The target is a bacterial DUF1330 domain-containing protein.

Target sequence: MRYARAIIGTHRNRPLHDFMPDSAPAYLIGHITIKDEAKWARYRAGVPATLEPWGGELVFRGRRAAVLAGHHDATDTVVLRFPDLASLQGWFNSSAYQALIPVREQAADVVLVAYES

Starting nanobody, numbered sequentially along the chain: QVQLQESGGGLVQAGGSLRLSCTTSGFTSRLLLLSWFRQAPGEEREFVGEILTNSGSTRYADSVKGRFTISRDNAKNTFYLQMNSLKTEDTAVYYCARELSWSPGDPGVGSSPWGQGTQVTVSS

A model of the two together, with the target as the first chain:
């Protein structure tokens, strides 16, 4: 990831390349136990439109194949990627996403965790 | 965008078999999973089963487990629902549905995940 930065007070017209980005992608990882498959499908269908204003991306959906160490009760997992943590938080708190929470709650028990990278 | 078309429904006697098809078109490389649902009159759509497109892993509702099988024919971009040992309670409109990988700017954001449905009627 790249961005341009100008140094104030110089006469040279070149941006300094910042090789330390101002922000890093953030990830939401969801662990899901589905209670109502039809409502879960409705919820999933509504989520992409809520992600778009925040740059969110659905990068992975999976089903638990095995627990290799420890214990883990949830059977399904989703990974969303955002440009930065602020975008992830903005999405989660947005009116568009919050409106989906009633159907989400009927559809599944979820654990949603935000991660910095 | 990925479009779905169900076919193969019809009238069948209890104990019989029927094979439904769901043909996919468009940007099918984005297809993460395909699901089958059914809806009897006056009821909500009921989950039947689904397949993860990459691994081929399947899961099924308890009511159809052991009788129904989902498979894929990659050469035709078609998914199948093989229904065996049919019961009158299997009578419904059957729908396929999909979930896509998604990135900002992708076509098809907000489009319906459902096909149009195909009627299955199981007579006693």
């Amino acid at each position: 990831m790249r961005y341009a930065r100008a140094i104030i007070g110089t006469h040279r017209n070149r941006p300094l390349h910042d090789f330390m980005p101002d922000s890093a992608p953030a990830y939401l990882i969801g662990h899901i136990t589905i209670k109502d498959e039809a409502k879960w499908a409705r919820y999933r269908a509504g989520v992409p439109a809520t992600l778009e204003p925040w740059g969110g991306e659905l990068v992975f959906r999976g089903r638990r194949a095995a627990v290799l160490a420890g214990h883990h009760d949830a059977t399904d997992t989703v990974v969303l990627r955002f440009p930065d943590l602020a975008s992830l938080q903005g999405w989660f708190n947005s009116s568009a996403y919050q409106a989906l929470i009633p159907v989400r709650e009927q559809a599944a028990d979820v654990v949603l965790v935000a991660y910095e990278s | 965008q990925v479009q779905l078309q169900e076919s193969g429904g019809g009238l069948v006697q209890a104990g019989g078999s029927l094979r439904l098809s769901c043909t996919t078109s468009g940007f099918t490389s984005r297809l993460l999973l395909l699901s089958w649902f059914r809806q009897a009159p006056g009821e909500e759509r009921e989950f039947v089963g689904e397949i993860l497109t990459n691994s081929g892993s399947t899961r099924y509702a308890d009511s159809v487990k052991g009788r129904f099988t989902i498979s894929r024919d990659n050469a035709k971009n078609t998914f199948y629902l093989q229904m065996n040992s049919l019961k009158t309670e299997d009578t419904a409109v059957y729908y396929c549905a999909r979930e896509l990988s998604w990135s900002p700017g992708d076509p098809g954001v907000g489009s319906s995940p459902w096909g149009q449905g195909t009627q299955v009627t199981v007579s006693s």

All structures and binding outcomes here are computed predictions, and none comes from an experiment.

## Round 1: R59K

What happens when R59K swaps one positive side chain for another in the binder's CDR2?

Result: The change is predicted to be helpful, and this design becomes the parent. Arg59 forms salt bridges with target Glu37 and Asp76 but lies near the positive target Arg63. Lys59 keeps only the Glu37 bridge and stays beside Arg63, while binder Val109 gains contact with target Ala49. These contacts do not clearly explain the gain.

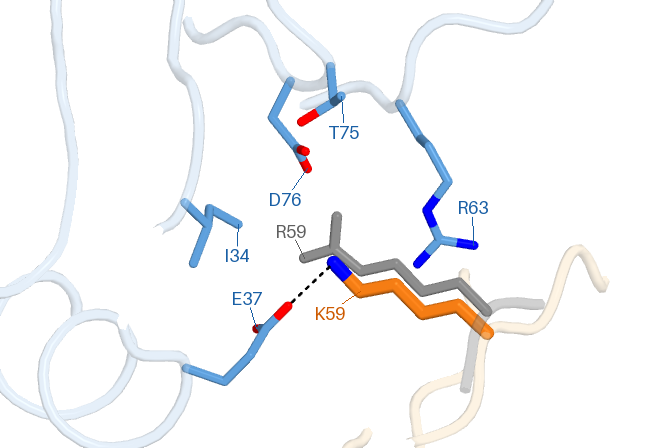
R59K, with the old side chain gray, the new one orange, and target residues including Glu37, Arg63 and Asp76 blue. The close-ups each come from a single predicted structure, whose polar contacts are dashed; the description keeps to bonds found in a majority of the models.

## Round 2: L33E and S101G

How does the binder respond to L33E in CDR1 together with S101G in CDR3?

Result: It is expected to be a much weaker binder, so the parent stays. Leu33 rests against target Arg44, whereas Glu33 forms salt bridges with target Arg44 and Arg61. Binder Glu50 trades its Arg44 bridge for one to Arg61 and approaches the negative target Asp76. Binder position 101 only grazes target Leu58 either way. This round cannot divide the blame.

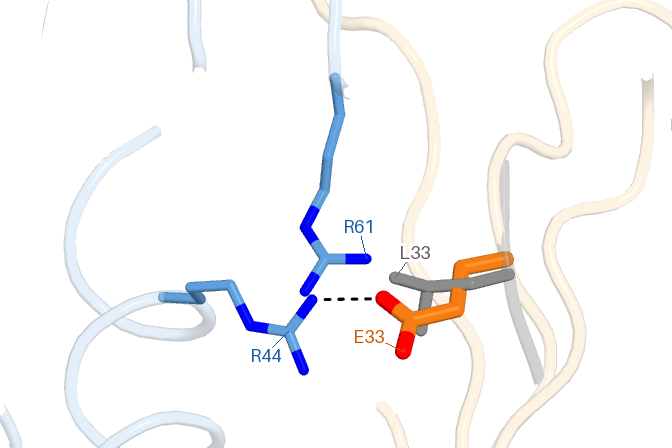
L33E beside target Arg44 and Arg61.

## Round 3: L52Q and W102T

What if L52Q and W102T put polar side chains in CDR2 and CDR3?

Result: The pair is predicted to be very harmful and is dropped. In the parent, Leu52 touches target Arg63, and Trp102 covers target Pro48, Leu51, Glu52, Gly56 and Glu57. The variant cannot be placed reliably on the target, so losing the broad ring is only a plausible cause.

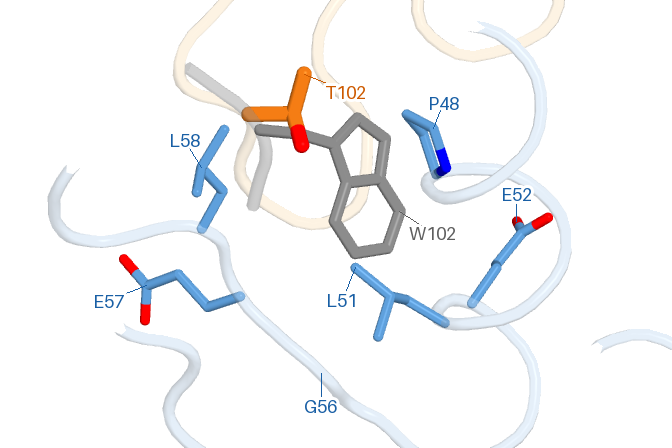
W102T laid onto the parent's pose, with target residues including Pro48, Leu51 and Leu58.

## Round 4: P104M

What does P104M do by replacing a CDR3 proline with a long, flexible side chain?

Result: A far weaker binder is expected, and proline stays. Pro104 fits against target Gly55 and Gly56, while Met104 merely brushes Gly55 and Glu57. Binder Trp102 also loses contact with target Glu52 and Gly56, suggesting that proline's rigidity positions the surrounding loop.

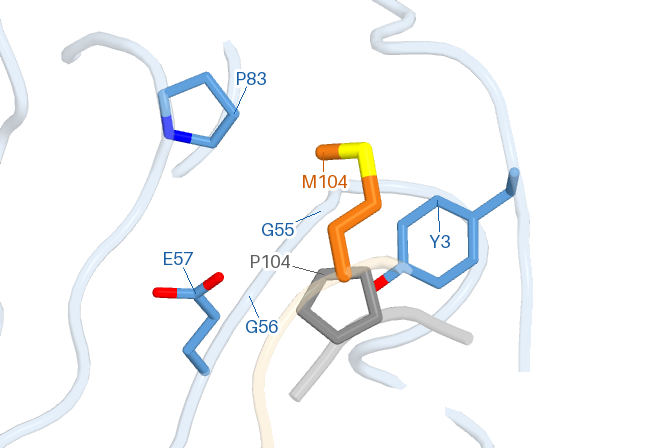
P104M near target Gly55, Gly56 and Glu57.

## Round 5: W102Y

How does a smaller aromatic side chain, W102Y, fare in CDR3?

Result: This design is expected to be a stronger binder and becomes the parent. Tyr102 retains tryptophan's contacts with target Pro48, Leu51 and Gly56 and its backbone hydrogen bond to target Leu58, but gives up Glu52 and Glu57. The smaller ring may sit more comfortably on this largely nonpolar patch.

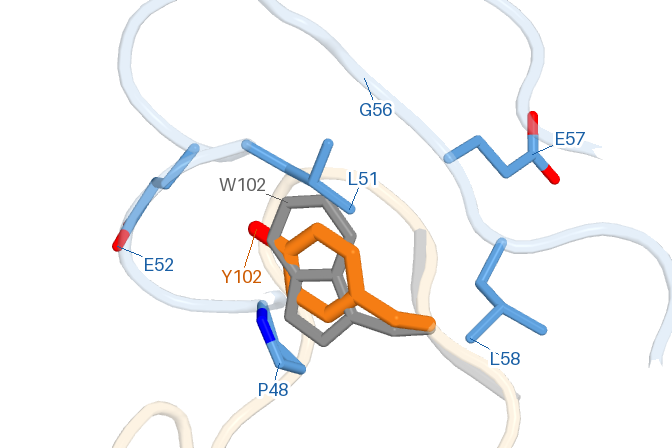
W102Y among target residues including Pro48, Leu51, Gly56 and Leu58.

## Round 6: K59R and P104A

What follows when K59R restores the CDR2 arginine and P104A puts alanine in CDR3?

Result: Together they are predicted to be strongly harmful, and neither is kept. Arg59 regains the bridge to target Asp76 but lies near positive target Arg44 as well as Arg63. Ala104 hardly reaches target Gly55 and Glu57, where proline sits snugly, and binder Phe37 loses target Glu37 and Ala38. Either change could contribute.

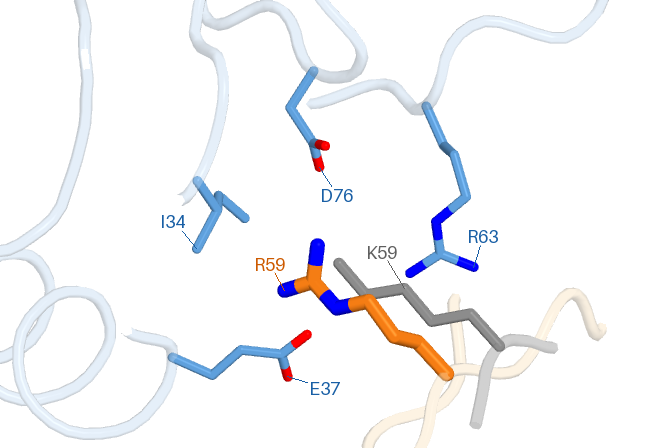
K59R with target Ile34, Glu37, Arg63 and Asp76.

## Round 7: L33E

What does L33E do on its own?

Result: The variant is expected to be a weaker binder and is set aside. Glu33 replaces leucine's contact with target Arg44 by salt bridges to Arg44 and Arg61. However, binder Glu50 loses its own Arg44 bridge, and CDR2 contacts with target Arg63 rearrange. The two glutamates may compete for one arginine.

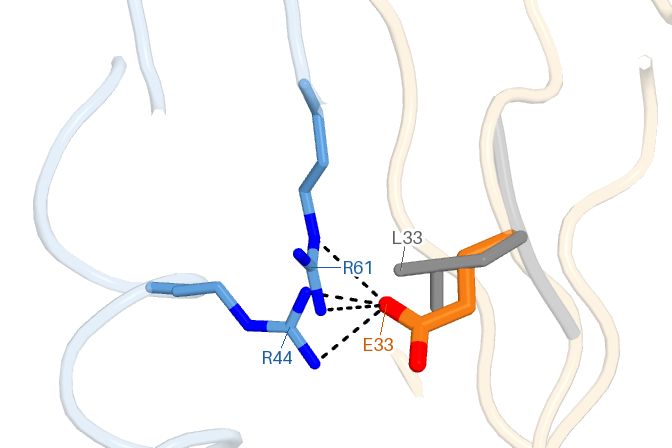
L33E with target Arg44 and Arg61.

## Round 8: Y102D

What if Y102D exchanges the CDR3 ring for a short acid?

Result: The exchange is predicted to be very harmful, so tyrosine remains. Asp102 loses the contacts with target Pro48, Leu51 and Gly56 and the backbone hydrogen bond to Leu58, only skimming Glu57 and Leu58. A small charged group probably cannot cover this nonpolar surface.

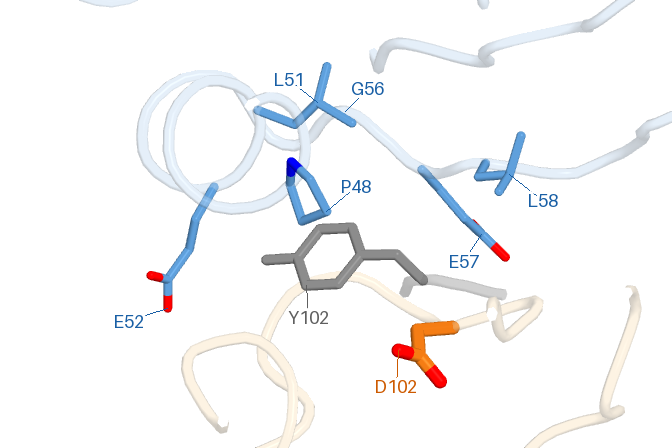
Y102D with target residues including Pro48, Leu51, Glu57 and Leu58.

## Round 9: T53V

Does it matter when T53V replaces a hydroxyl with a methyl group in CDR2?

Result: The change is predicted to be harmless but offers no gain, so the parent stands. Neither side chain makes lasting contact with the target. Elsewhere, binder Leu32 gains target Leu58, and binder Glu50 loses its bridge to target Arg44.

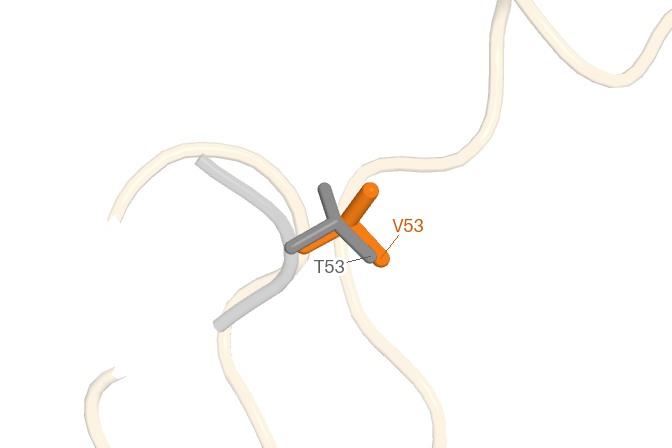
T53V, with no target residue near enough to draw.

## Round 10: P104A

How does P104A fare without a second change?

Result: It is expected to give a much weaker binder and is rejected. Ala104 trades proline's packing against target Gly55 and Glu57 for a backbone hydrogen bond to Glu57, while binder Ser103 loses its hydrogen bond to that residue. As with methionine, the loop may miss proline's constraint.

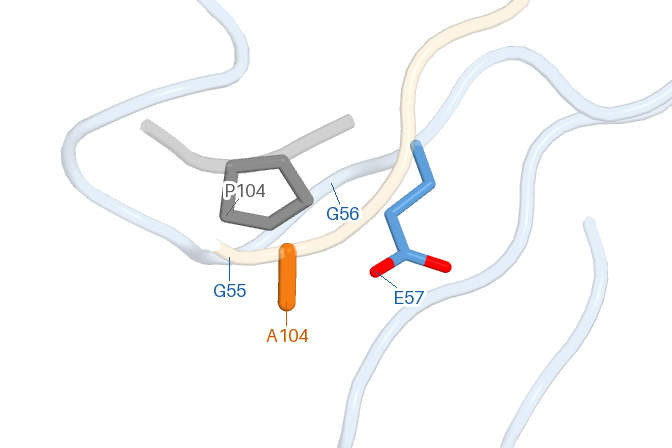
P104A beside target Gly55, Gly56 and Glu57.

## Round 11: G108V

What comes of G108V, which gives a CDR3 glycine a branched side chain?

Result: It is predicted to be harmful, and the parent is retained. Neither Gly108 nor Val108 holds a contact with the target. Other contacts appear, including a backbone hydrogen bond from binder Gly105 to target Glu52, so the contacts leave the loss unexplained.

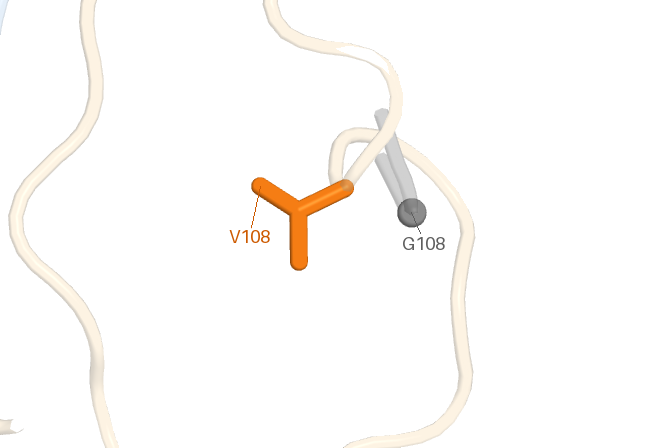
G108V, with no target residue close enough to show.

## Round 12: T58Y and P104A

What happens when T58Y in CDR2 accompanies P104A?

Result: A far weaker binder is expected, and both are discarded. Binder Tyr58, like threonine, only grazes target Arg63. Ala104 loses proline's close fit against target Gly55 and Glu57, and binder Ser103 again loses its hydrogen bond. Round 10 suggests that P104A alone could account for this.

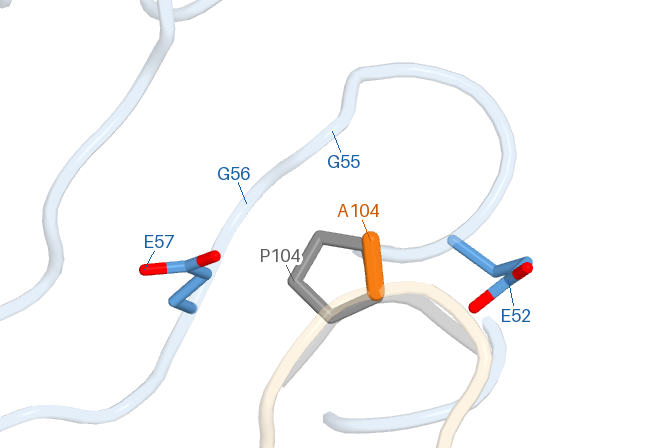
P104A with target Glu52, Gly55, Gly56 and Glu57.

## Round 13: E50D

What is the effect of shortening a CDR2 acid with E50D?

Result: Predicted binding is about the same, and the parent keeps glutamate. Glu50 bridges target Arg44 and Arg63, whereas Asp50 reaches only Arg63. Both lie near the negative target Glu37. The bridge from this position to Arg44 therefore seems dispensable, and its loss alone is unlikely to explain round 7.

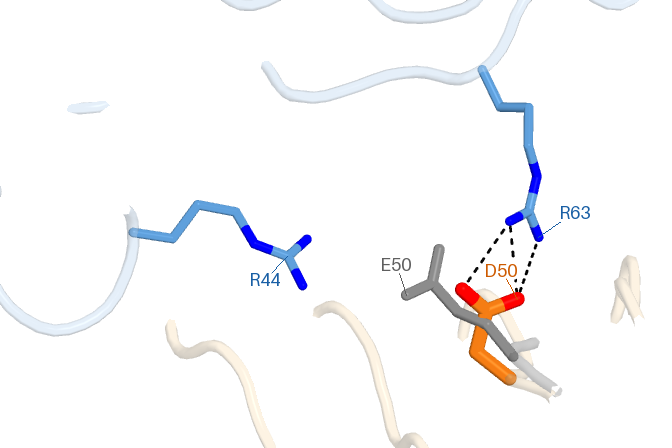
E50D with target Arg44 and Arg63.

## Round 14: Y102F and P113T

How do Y102F and P113T, both in CDR3, act together?

Result: The pair is predicted to be harmful and is not carried forward. Phe102 keeps tyrosine's contacts and adds target Glu52, and Thr113 touches target Ala45 just as proline does. Binder Val109 loses target Ala49. The cost could lie with the missing hydroxyl, the missing proline or both.

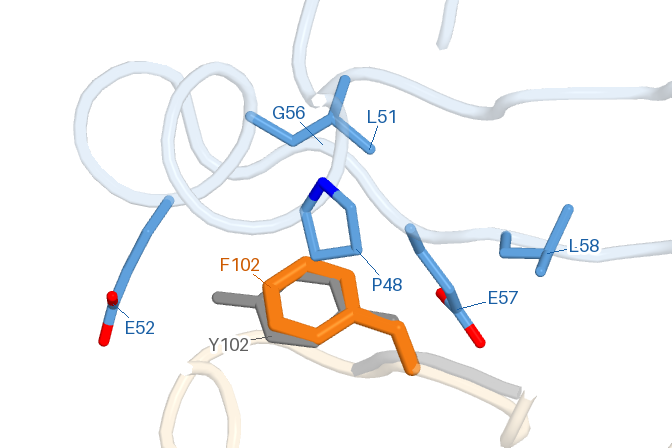
Y102F among target residues including Pro48, Leu51, Glu52 and Gly56.

## Round 15: S103N

What if S103N replaces a CDR3 hydroxyl with a larger amide?

Result: The design is expected to be a weaker binder, so serine stays. Both side chains touch target Glu57, but only Ser103 forms a hydrogen bond with it. Asparagine probably holds its donor at a less suitable distance or angle.

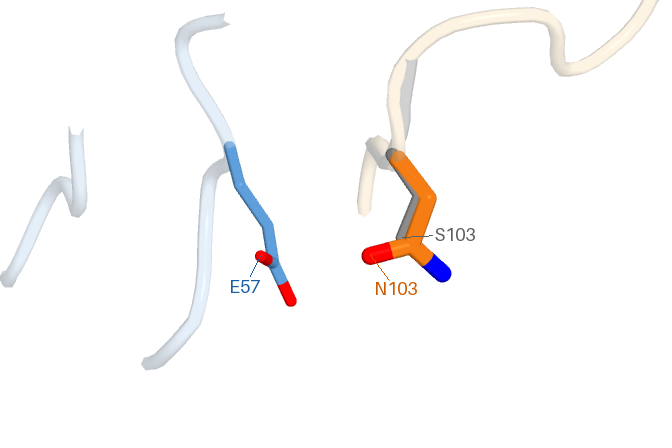
S103N next to target Glu57.

## Round 16: L33E and E50D

What happens when L33E and E50D are combined?

Result: The combination is predicted to be harmless, though it does not displace the parent. Where Leu33 touches target Arg44, Glu33 bridges Arg44, Arg61 and Arg63. Asp50 keeps only its Arg63 bridge, and binder Ser57 loses its hydrogen bonds to that arginine. Compared with round 7, the shorter acid appears to offset the cost of Glu33, perhaps by easing crowding between negative charges.

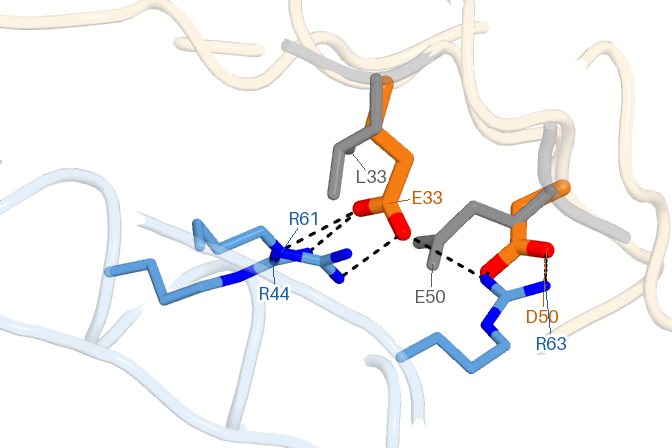
L33E and E50D with target Arg44, Arg61 and Arg63.

## Round 17: G108V and V109P

What does G108V do alongside its CDR3 neighbour V109P?

Result: A stronger binder is expected, and both changes are kept. Unlike glycine, Val108 now lies against target Ala49 and Glu52. Pro109 keeps valine's contact with target Pro48 but gives up Ala49. Binder Trp114 gains target Ala38, while binder Tyr102 loses target Gly56. Since G108V alone is predicted to be harmful, proline may turn the loop so that Val108 meets the target, although V109P is never tried alone.

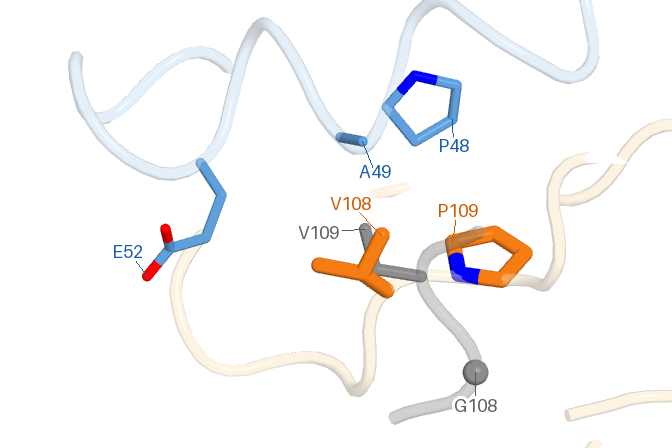
G108V and V109P with target Pro48, Ala49 and Glu52.

## What this target wants

The best design carries R59K, W102Y, G108V and V109P, and is expected to be a much stronger binder than the starting nanobody.

Final sequence: QVQLQESGGGLVQAGGSLRLSCTTSGFTSRLLLLSWFRQAPGEEREFVGEILTNSGSTKYADSVKGRFTISRDNAKNTFYLQMNSLKTEDTAVYYCARELSYSPGDPVPGSSPWGQGTQVTVSS

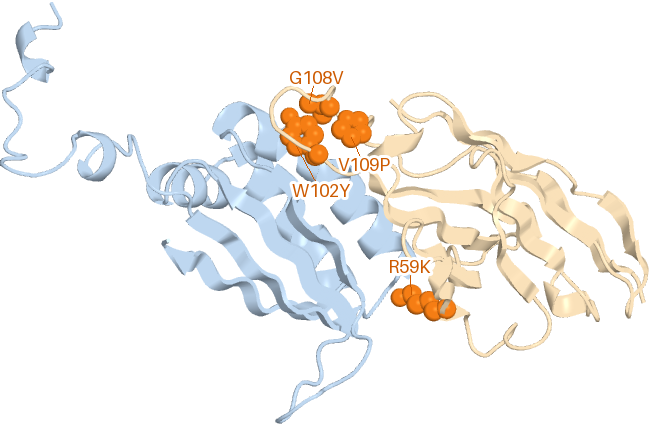
The final complex, with the target pale blue, the binder pale orange, and side chains that differ from the start as orange spheres.

The predictions favor a firmly shaped CDR3 against the target surface from Pro48 to Leu58. Binder position 102 suits an aromatic ring, with tyrosine the best tried. Ser103 supplies a short hydrogen bond donor for target Glu57, and Pro104 fits beside target Gly55. Binder Val108 and Pro109 are favored as a pair.

Target Arg44, Arg61 and Arg63 are met by binder Glu99 and an acid of either length at position 50, with Leu33 resting against Arg44. Lysine is preferred to arginine at binder position 59, facing target Glu37. The binder's Phe37 and Phe47 also touch that glutamate, but, like Glu99, are never varied.

The predictions argue against replacing binder Pro104, putting a small polar or charged residue at 102, using asparagine at 103, or introducing Val108 alone. They also give no reward for an extra acid at binder position 33, despite the salt bridges it forms.